# Modelled replacements in a minibinder against the lactose-specific PTS IIa component

The target was the lactose-specific IIa component of the PTS system from Lactobacillales.

Target sequence: MSDTKKADTQRLMQLIVKSSKVTSLAMQSMKSALAGDLSSARELLDEAKAKGVEAHNIQTEMIQLEIKGEASSPTLLAVHAQDHFMNSHLLLEMVGIVVEQQKQMKALQERVIKLEQVGETHE

Starting binder sequence: NDNDDIIELIEKILSIIDQINQIIDDSDDDDDDDDEDEEIILELLDELFDLFDELLDEFKDSGDDDDIDELIAIALIAFADFQDKVVYYFLNN

Predicted structure:
């Protein structure tokens, strides 16, 4: 009984903290991409994705325990934790799009610079 | 004992949250300091994540104590609300 409550609290802590780490890493990846450091952005994004898998596994375990009737009743804190988990994963997906767009932007900028250099040499 | 260690970790966690909140609350003044403030916030967040990992380890080994459980819930609520503020700050800077 108290063991079930304590184990649920531990999973809740893990879900909140891991989801928050996903958010932090995703924000860092986005800032690196916007600053033009696509190498760091990719590494941070990959790290965020790995942490996201860890958070997802905790959520899956919590759902499985609820289905078996082995979980405590939901609390408002647990609902907030699920919100933070879902928000972290949405942010992760959106940052993946931003990083790809910055990669395409950099490639386009390089092509424009080359075209401008060609234009200058014609004179 | 384990309960004293948990209380100390929670106090450190709340202190770091206060430091980050102070940085965010003071930042509306000037654009140039935002990059330095962001680096400081990220370093503090890394320390915060380490403290939560330690708290989890200490909590696993602790005995049952309703006062400790309440303190952990308070810390988790404070951290969850604080994370929203940090996300908003980074998205708007």
């Amino acid at each position: 009984m108290s063991d079930t409550k304590k184990a649920d609290t531990q999973r809740l802590m893990q879900l909140i903290v891991k989801s928050s780490k996903v958010t932090s890493l995703a924000m860092q990846s986005m800032k690196s991409a916007l600053a033009g450091d696509l190498s760091s952005a990719r590494e941070l994004l990959d790290e965020a994705k790995a942490k996201g898998v860890e958070a997802h596994n905790i959520q899956t375990e919590m759902i499985q325990l609820e289905i078996k009737g082995e979980a405590s009743s939901p609390t408002l804190l647990a609902v907030h934790a699920q919100d933070h988990f879902m928000n972290s994963h949405l942010l992760l997906e959106m940052v993946g799009i931003v990083v790809e767009q910055q990669k395409q932007m950099k490639a386009l900028q390089e092509r424009v610079i080359k075209l401008e250099q060609v234009g200058e040499t014609h004179e | 004992n384990d309960n004293d260690d948990i209380i100390e970790l929670i106090e450190k966690i709340l202190s770091i949250i206060d430091q980050i909140n102070q940085i965010i609350d003071d930042s509306d003044d000037d654009d140039d300091d935002d990059d330095e403030d962001e680096e400081i916030i990220l370093e503090l967040l890394d320390e915060l994540f380490d403290l939560f990992d330690e708290l989890l380890d200490e909590f696993k080994d602790s005995g049952d104590d309703d006062d400790i459980d309440e303190l952990i819930a308070i810390a988790l609520i404070a951290f969850a609300d604080f994370q929203d503020k940090v996300v908003y700050y980074f998205l708007n800077n």

All structures and outcomes here were predicted by a structural model, and although plausible, none was checked by experiment.

## 1. Phe59 and Ala73

The first mutant, with valine in place of the binder's Phe59 and glycine in place of Ala73, underperformed the starting design in silico. Phe59, on helix 2, had lain against target Lys6, Thr9 and Gln10, with a backbone hydrogen bond to the lysine. Valine only grazed Gln10, and glycine gave up alanine's faint touch on target Leu77. Binder Ser62 and Gln83 also lost hydrogen bonds. The smaller side chains probably left this end of the interface underfilled, and the starting design remained the baseline.

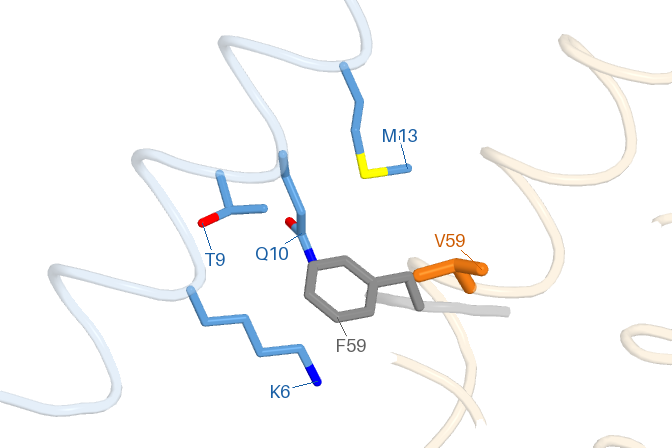
Valine in place of Phe59 near target Lys6, Thr9, Gln10 and Met13, with the old side chain gray, the new one orange and the target's residues blue. Only one of the repeated predictions is pictured each time, with dashes for its possible hydrogen bonds; the text follows the consensus of the predictions, so the two can differ.

## 2. Phe49 and Ile72

With methionine in place of Phe49 and tyrosine in place of Ile72, the design ranked far lower. Phe49 had covered target Ser20, Lys21 and Ser24, while Ile72, on helix 3, had rested on target Met13. The mutant could not be placed reliably on the target, so there were no new contacts to interpret. Neither replacement was kept.

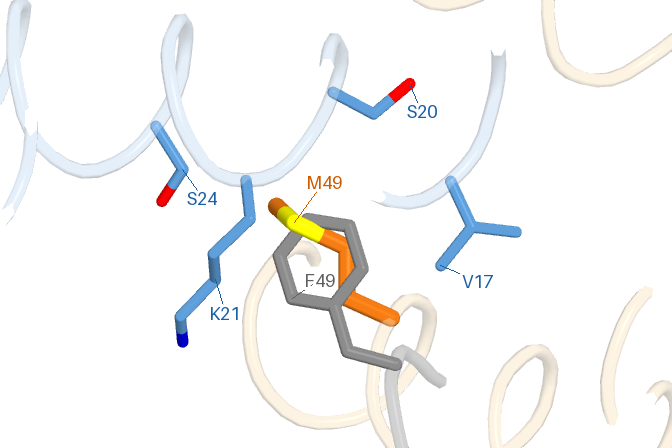
Methionine in place of Phe49, with target Val17, Ser20, Lys21 and Ser24.

## 3. Leu56 and Phe59

Tyrosine in place of Leu56, together with tryptophan in place of Phe59, left the ranking about level. Tryptophan preserved phenylalanine's contacts and extended to target Met13. Tyrosine, however, met only Gln14 of the target, where leucine had also reached Gln10 and Met13. A gain at one position may have offset a loss at the other. The baseline stood.

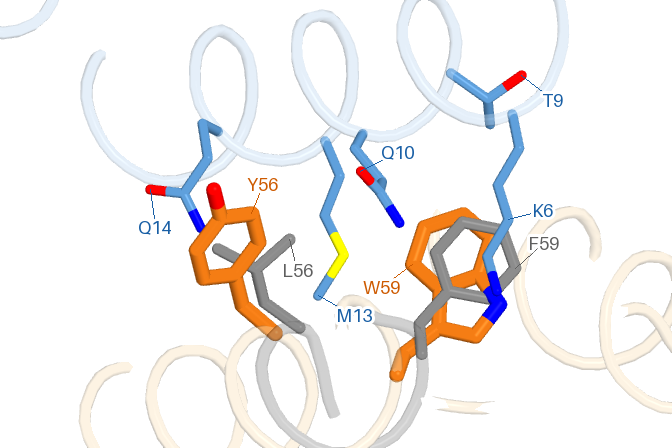
Tryptophan in place of Phe59 and tyrosine in place of Leu56, beside target Lys6, Thr9, Gln10, Met13 and Gln14.

## 4. Phe59 and Ala73

Tryptophan in place of Phe59, now paired with phenylalanine in place of Ala73, made the modelled interaction stronger. The indole again spanned target Lys6, Thr9, Gln10 and Met13, though the backbone hydrogen bond to Lys6 was gone. On helix 3, Phe73 packed against target Leu77, which alanine had merely brushed. Larger rings plausibly buried more nonpolar surface, but neither replacement was tested alone. Both entered the new baseline.

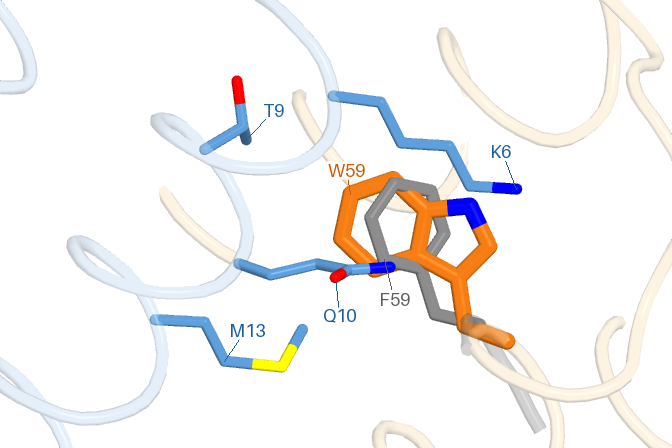
Tryptophan in place of Phe59, with target Lys6, Thr9, Gln10 and Met13.

## 5. Gln83

Aspartate in place of Gln83 ranked much the same as the baseline. The glutamine, on helix 3, had hydrogen-bonded to target Ser20 and leaned on both Ser20 and His84. The shorter carboxylate made hydrogen bonds to both but stopped packing on the serine. The added bond may only have repaid the cost of taking a charge out of water. Gln83 stayed.

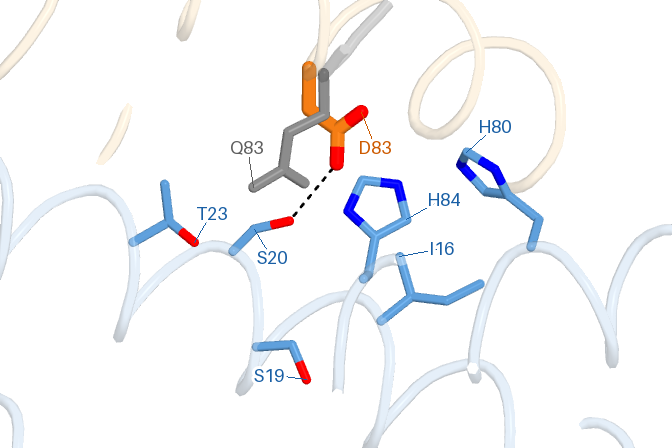
Aspartate in place of Gln83, among target residues including Ser20, His80 and His84.

## 6. Asp66 and Phe79

A mutant carrying methionine in place of Asp66 and glutamine in place of Phe79 underperformed badly in silico. Asp66 had hydrogen-bonded to the backbone of target Met1, and Phe79 had covered target Ile16, Val17 and Ser20. No trustworthy binding arrangement emerged for the mutant. A polar amide would be a poor match for that largely hydrophobic patch, although the change at 66 could also have contributed. Both replacements were dropped.

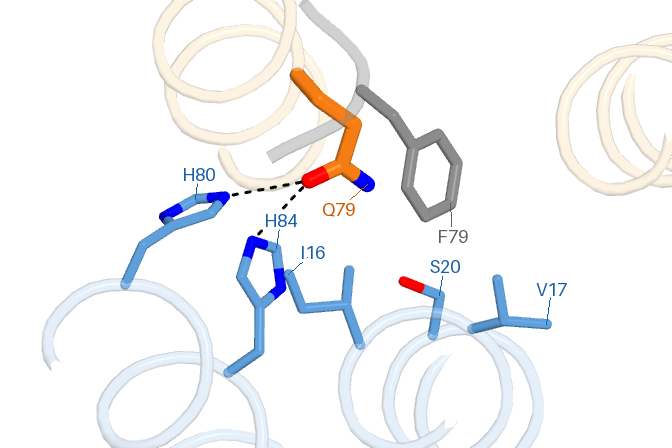
Glutamine in place of Phe79, near target Ile16, Val17, Ser20, His80 and His84.

## 7. Gln83 and Asp84

The modelled interaction was essentially unchanged by glutamate in place of both Gln83 and Asp84. Glu83 kept glutamine's packing and its hydrogen bond to target Ser20, and added a bond to target His84. Binder Asp84 had scarcely reached that histidine, and Glu84 found no lasting partner. Again, extra hydrogen bonding here brought no evident return, and the baseline was retained.

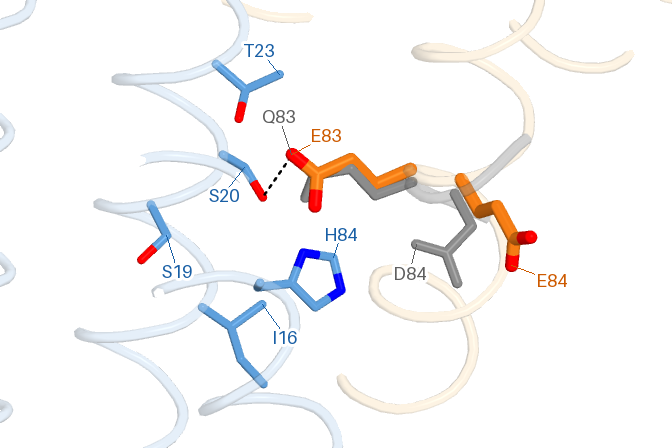
Glutamate in place of Gln83 and Asp84, with target residues including Ser20, Thr23 and His84.

## 8. Glu38

Leucine in place of Glu38 ranked neither higher nor lower. The glutamate, on helix 2, had formed a salt bridge with target Lys31, and leucine packed against the same residue. Lysine offers a hydrocarbon stem as well as a charged tip, which may explain why either partner served. Glu38 was kept.

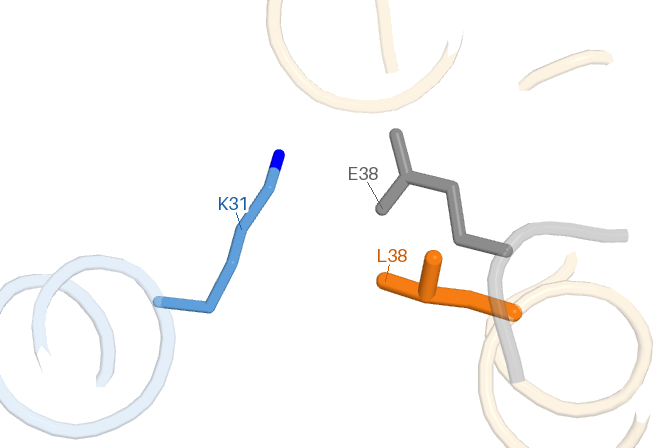
Leucine in place of Glu38, beside target Lys31.

## 9. Glu38 and Leu76

The modelled interaction got weaker with tryptophan in place of both Glu38 and Leu76. Trp38 traded the salt bridge for packing on target Met27 and Lys31. Trp76 retained leucine's contact with target Met13 but exchanged Leu77 for Ile16. Nearby, binder Leu55 and Leu56 lost contacts while other residues gained some. Because leucine had shown the salt bridge to be dispensable, the bulk of one or both rings was the likelier cause. Neither was carried forward.

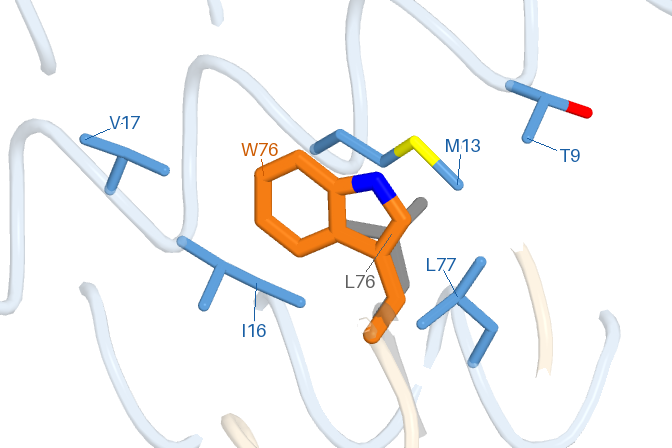
Tryptophan in place of Leu76, among target Thr9, Met13, Ile16, Val17 and Leu77.

## 10. Glu39 and Phe90

Alanine in place of Glu39 and isoleucine in place of Phe90 gave a mutant on a par with the baseline. Glu39 had only skimmed target Lys31, so alanine's lack of contact sacrificed little. Ile90 sat on target Met27 as the ring had, and gained a backbone hydrogen bond to Lys31. The methionine appeared to accept either hydrophobic shape. The baseline did not change.

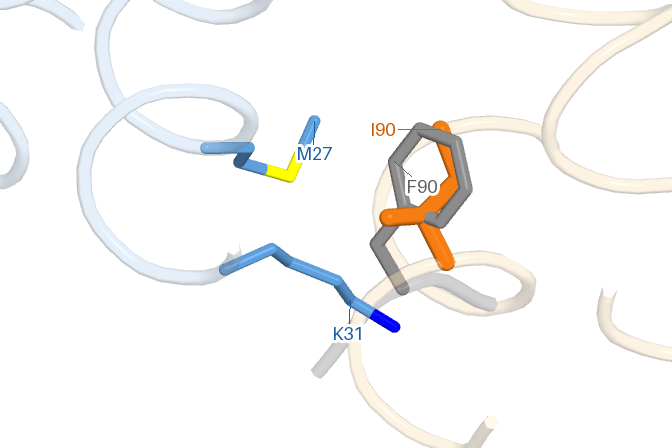
Isoleucine in place of Phe90, with target Met27 and Lys31.

## 11. Ile72 and Gln83

Leucine in place of Ile72, combined with methionine in place of Gln83, made no appreciable difference to the ranking. Leu72 packed on target Met13, which isoleucine only brushed in this baseline. Met83 lay against target Ser20 and His84 without glutamine's hydrogen bond, suggesting that the bond was not essential. Neither replacement was adopted.

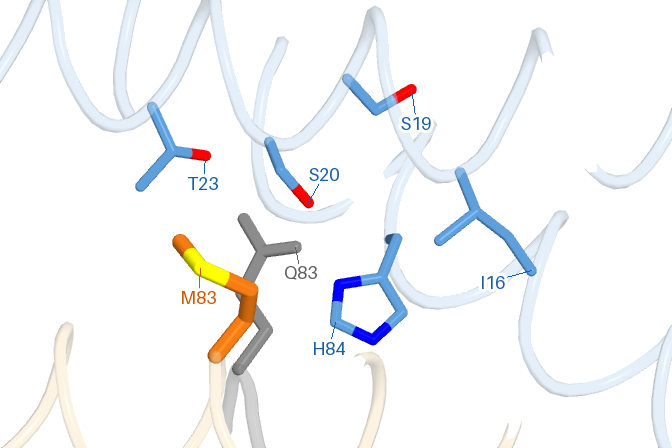
Methionine in place of Gln83, near target Ile16, Ser20, Thr23 and His84.

## 12. Leu45 and Ala80

With glutamate in place of Leu45 and leucine in place of Ala80, the mutant outperformed the baseline in silico. Leu45, on helix 2, had hardly met target Ser24, whereas glutamate hydrogen-bonded to it. Ala80, on helix 3, had packed on target His80 and made a backbone hydrogen bond to His84. Leucine packed on both histidines and reached target Ile16. Elsewhere, binder Ser62 regained its hydrogen bond to target Lys6, and Phe73 left target Leu77. Better filling beside the histidines, the new polar contact or both could have been responsible. This mutant became the baseline.

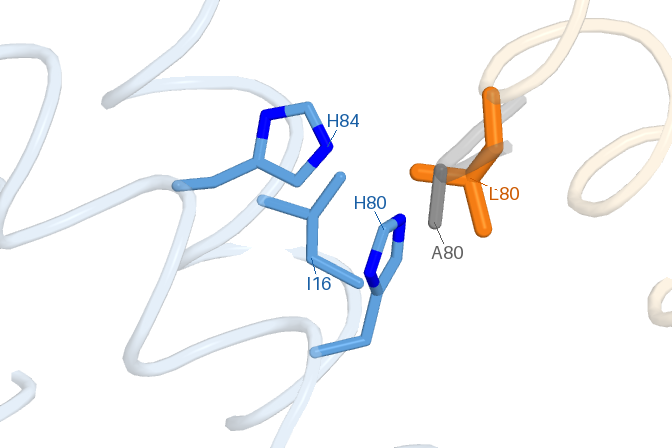
Leucine in place of Ala80, with target Ile16, His80 and His84.

## 13. Asp53

Glutamate in place of Asp53 ranked higher than the baseline. The aspartate, on helix 2, had made only glancing contact with target Val17. Glutamate formed salt bridges with target Lys18 and Lys51, packed along Gln14 and Lys18, and made a backbone hydrogen bond to Gln14. Binder Asp50 also paired with target Lys21.

Since the charge was the same, the gain probably came from reach: one more methylene brought the carboxylate to the lysines, apparently outweighing its closeness to target Glu54. Glu53 joined the baseline.

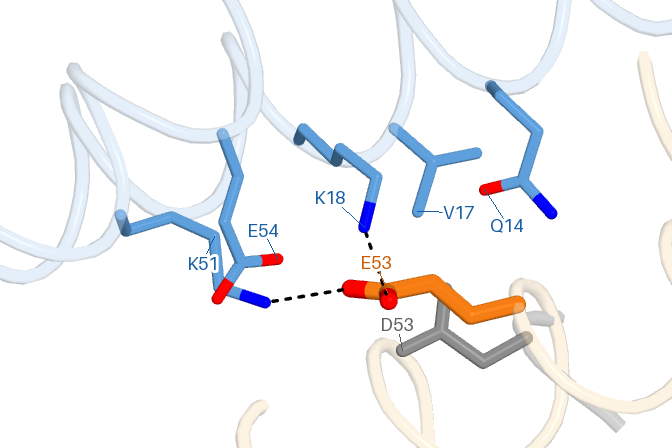
Glutamate in place of Asp53, among target Gln14, Val17, Lys18, Lys51 and Glu54.

## 14. Phe49

Arginine in place of Phe49 left the modelled interaction about as strong as before. Where the ring had covered target Ser20, Lys21 and Ser24, arginine lay along Val17, Ser20 and Lys21 and hydrogen-bonded to Ser20. Its positive charge sat near Lys21, however, and binder Asp50 and Glu45 lost their bonds to target Lys21 and Ser24. Gains and losses seemed to cancel, so a ring was not indispensable here. Phe49 remained.

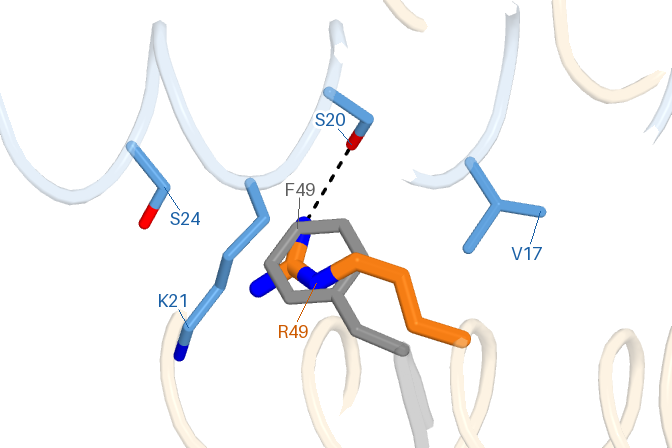
Arginine in place of Phe49, with target Val17, Ser20, Lys21 and Ser24.

## 15. Glu45 and Gln83

The ranking held steady with serine in place of Glu45 and methionine in place of Gln83. Serine made no persistent contact, forfeiting the hydrogen bond to target Ser24, while methionine extended glutamine's packing on target Ser20 to Thr23. This hinted that Leu80 had mattered more than Glu45 in mutant 12, though Met83 could have masked a loss. The baseline was left as it was.

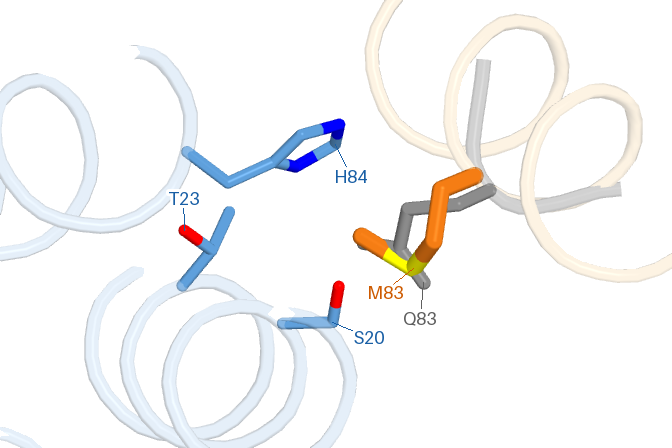
Methionine in place of Gln83, beside target Ser20, Thr23 and His84.

## 16. Ile7 and Val87

A mutant with arginine in place of both Ile7 and Val87 performed about equally to the baseline in silico. Position 7, on helix 1, had no stable contact with the target in either form. On helix 3, Val87 had rested on target Met27, and arginine lay against Thr23 instead, its stem perhaps supplying comparable packing. Neither arginine was retained.

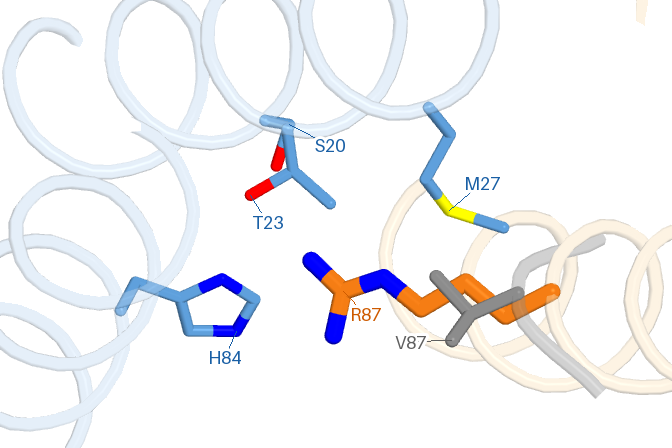
Arginine in place of Val87, near target Ser20, Thr23, Met27 and His84.

## 17. Ser27

Alanine in place of Ser27 had no clear effect on the ranking. Neither side chain engaged the target from this spot on helix 1. Binder Leu76 and Leu80 regained contacts with target Leu77 and Ile16, but nothing linked those shifts directly to the replacement. Ser27 stayed.

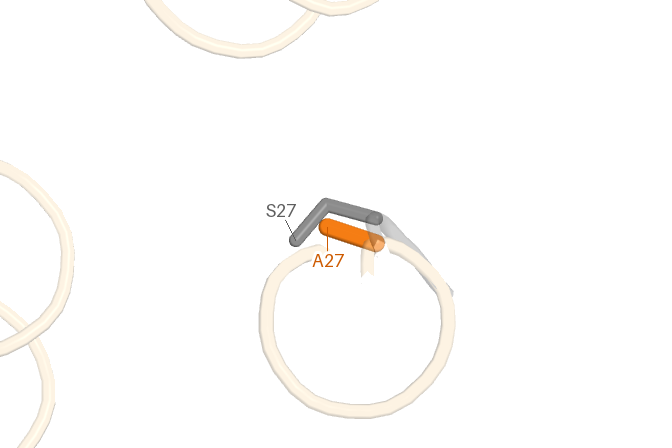
Alanine in place of Ser27, with no target residue close enough to be drawn.

## What the predictions favored

The best design was mutant 13, which carried Glu45, Glu53, Trp59, Phe73 and Leu80. It ranked far higher than the starting design, and its interface was predicted with confidence.

Final binder sequence: NDNDDIIELIEKILSIIDQINQIIDDSDDDDDDDDEDEEIILELEDELFDLFEELLDEWKDSGDDDDIDELIFIALIAFLDFQDKVVYYFLNN

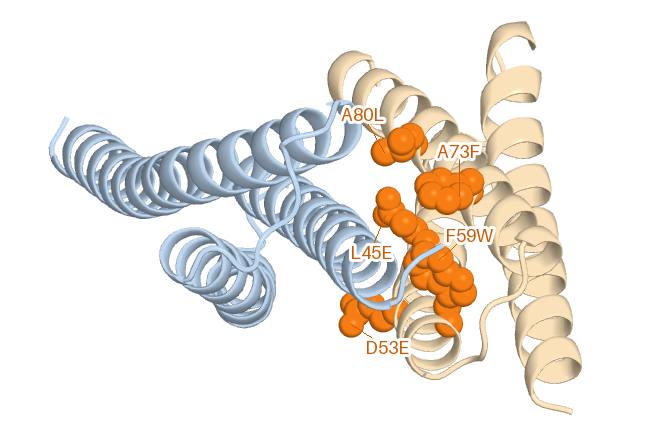
The whole final complex, with the target pale blue, the binder pale orange and the side chains that differ from the start as orange spheres.

The predictions favored hydrophobic cover from binder helices 2 and 3. Large aromatics at 59 and 73 suited the surface around target Met1, Thr9 and Met13, supported by the aliphatic Leu56, Ile72 and Leu76. Phe52 and Phe79 covered the patch formed by target Ile16 and Val17, Phe49 lay over target Ser20 to Ser24, and Leu80 sat against target His80.

Beside that strip, the model favored acidic side chains long enough to reach the target's lysines. Glu53, facing Lys18 and Lys51, was the only replacement to improve the ranking on its own, and binder Asp46 and Asp50 paired with target Lys21. Positions 38, 45, 83, 87 and 90 tolerated alternatives without a predicted gain.

The changes to avoid were all seen in pairs, so blame could not be assigned singly. The predictions disfavored shrinking 59 and 73 together, and placing tryptophan at both 38 and 76. They went most strongly against Met49 with Tyr72, and against Met66 with a polar glutamine at 79.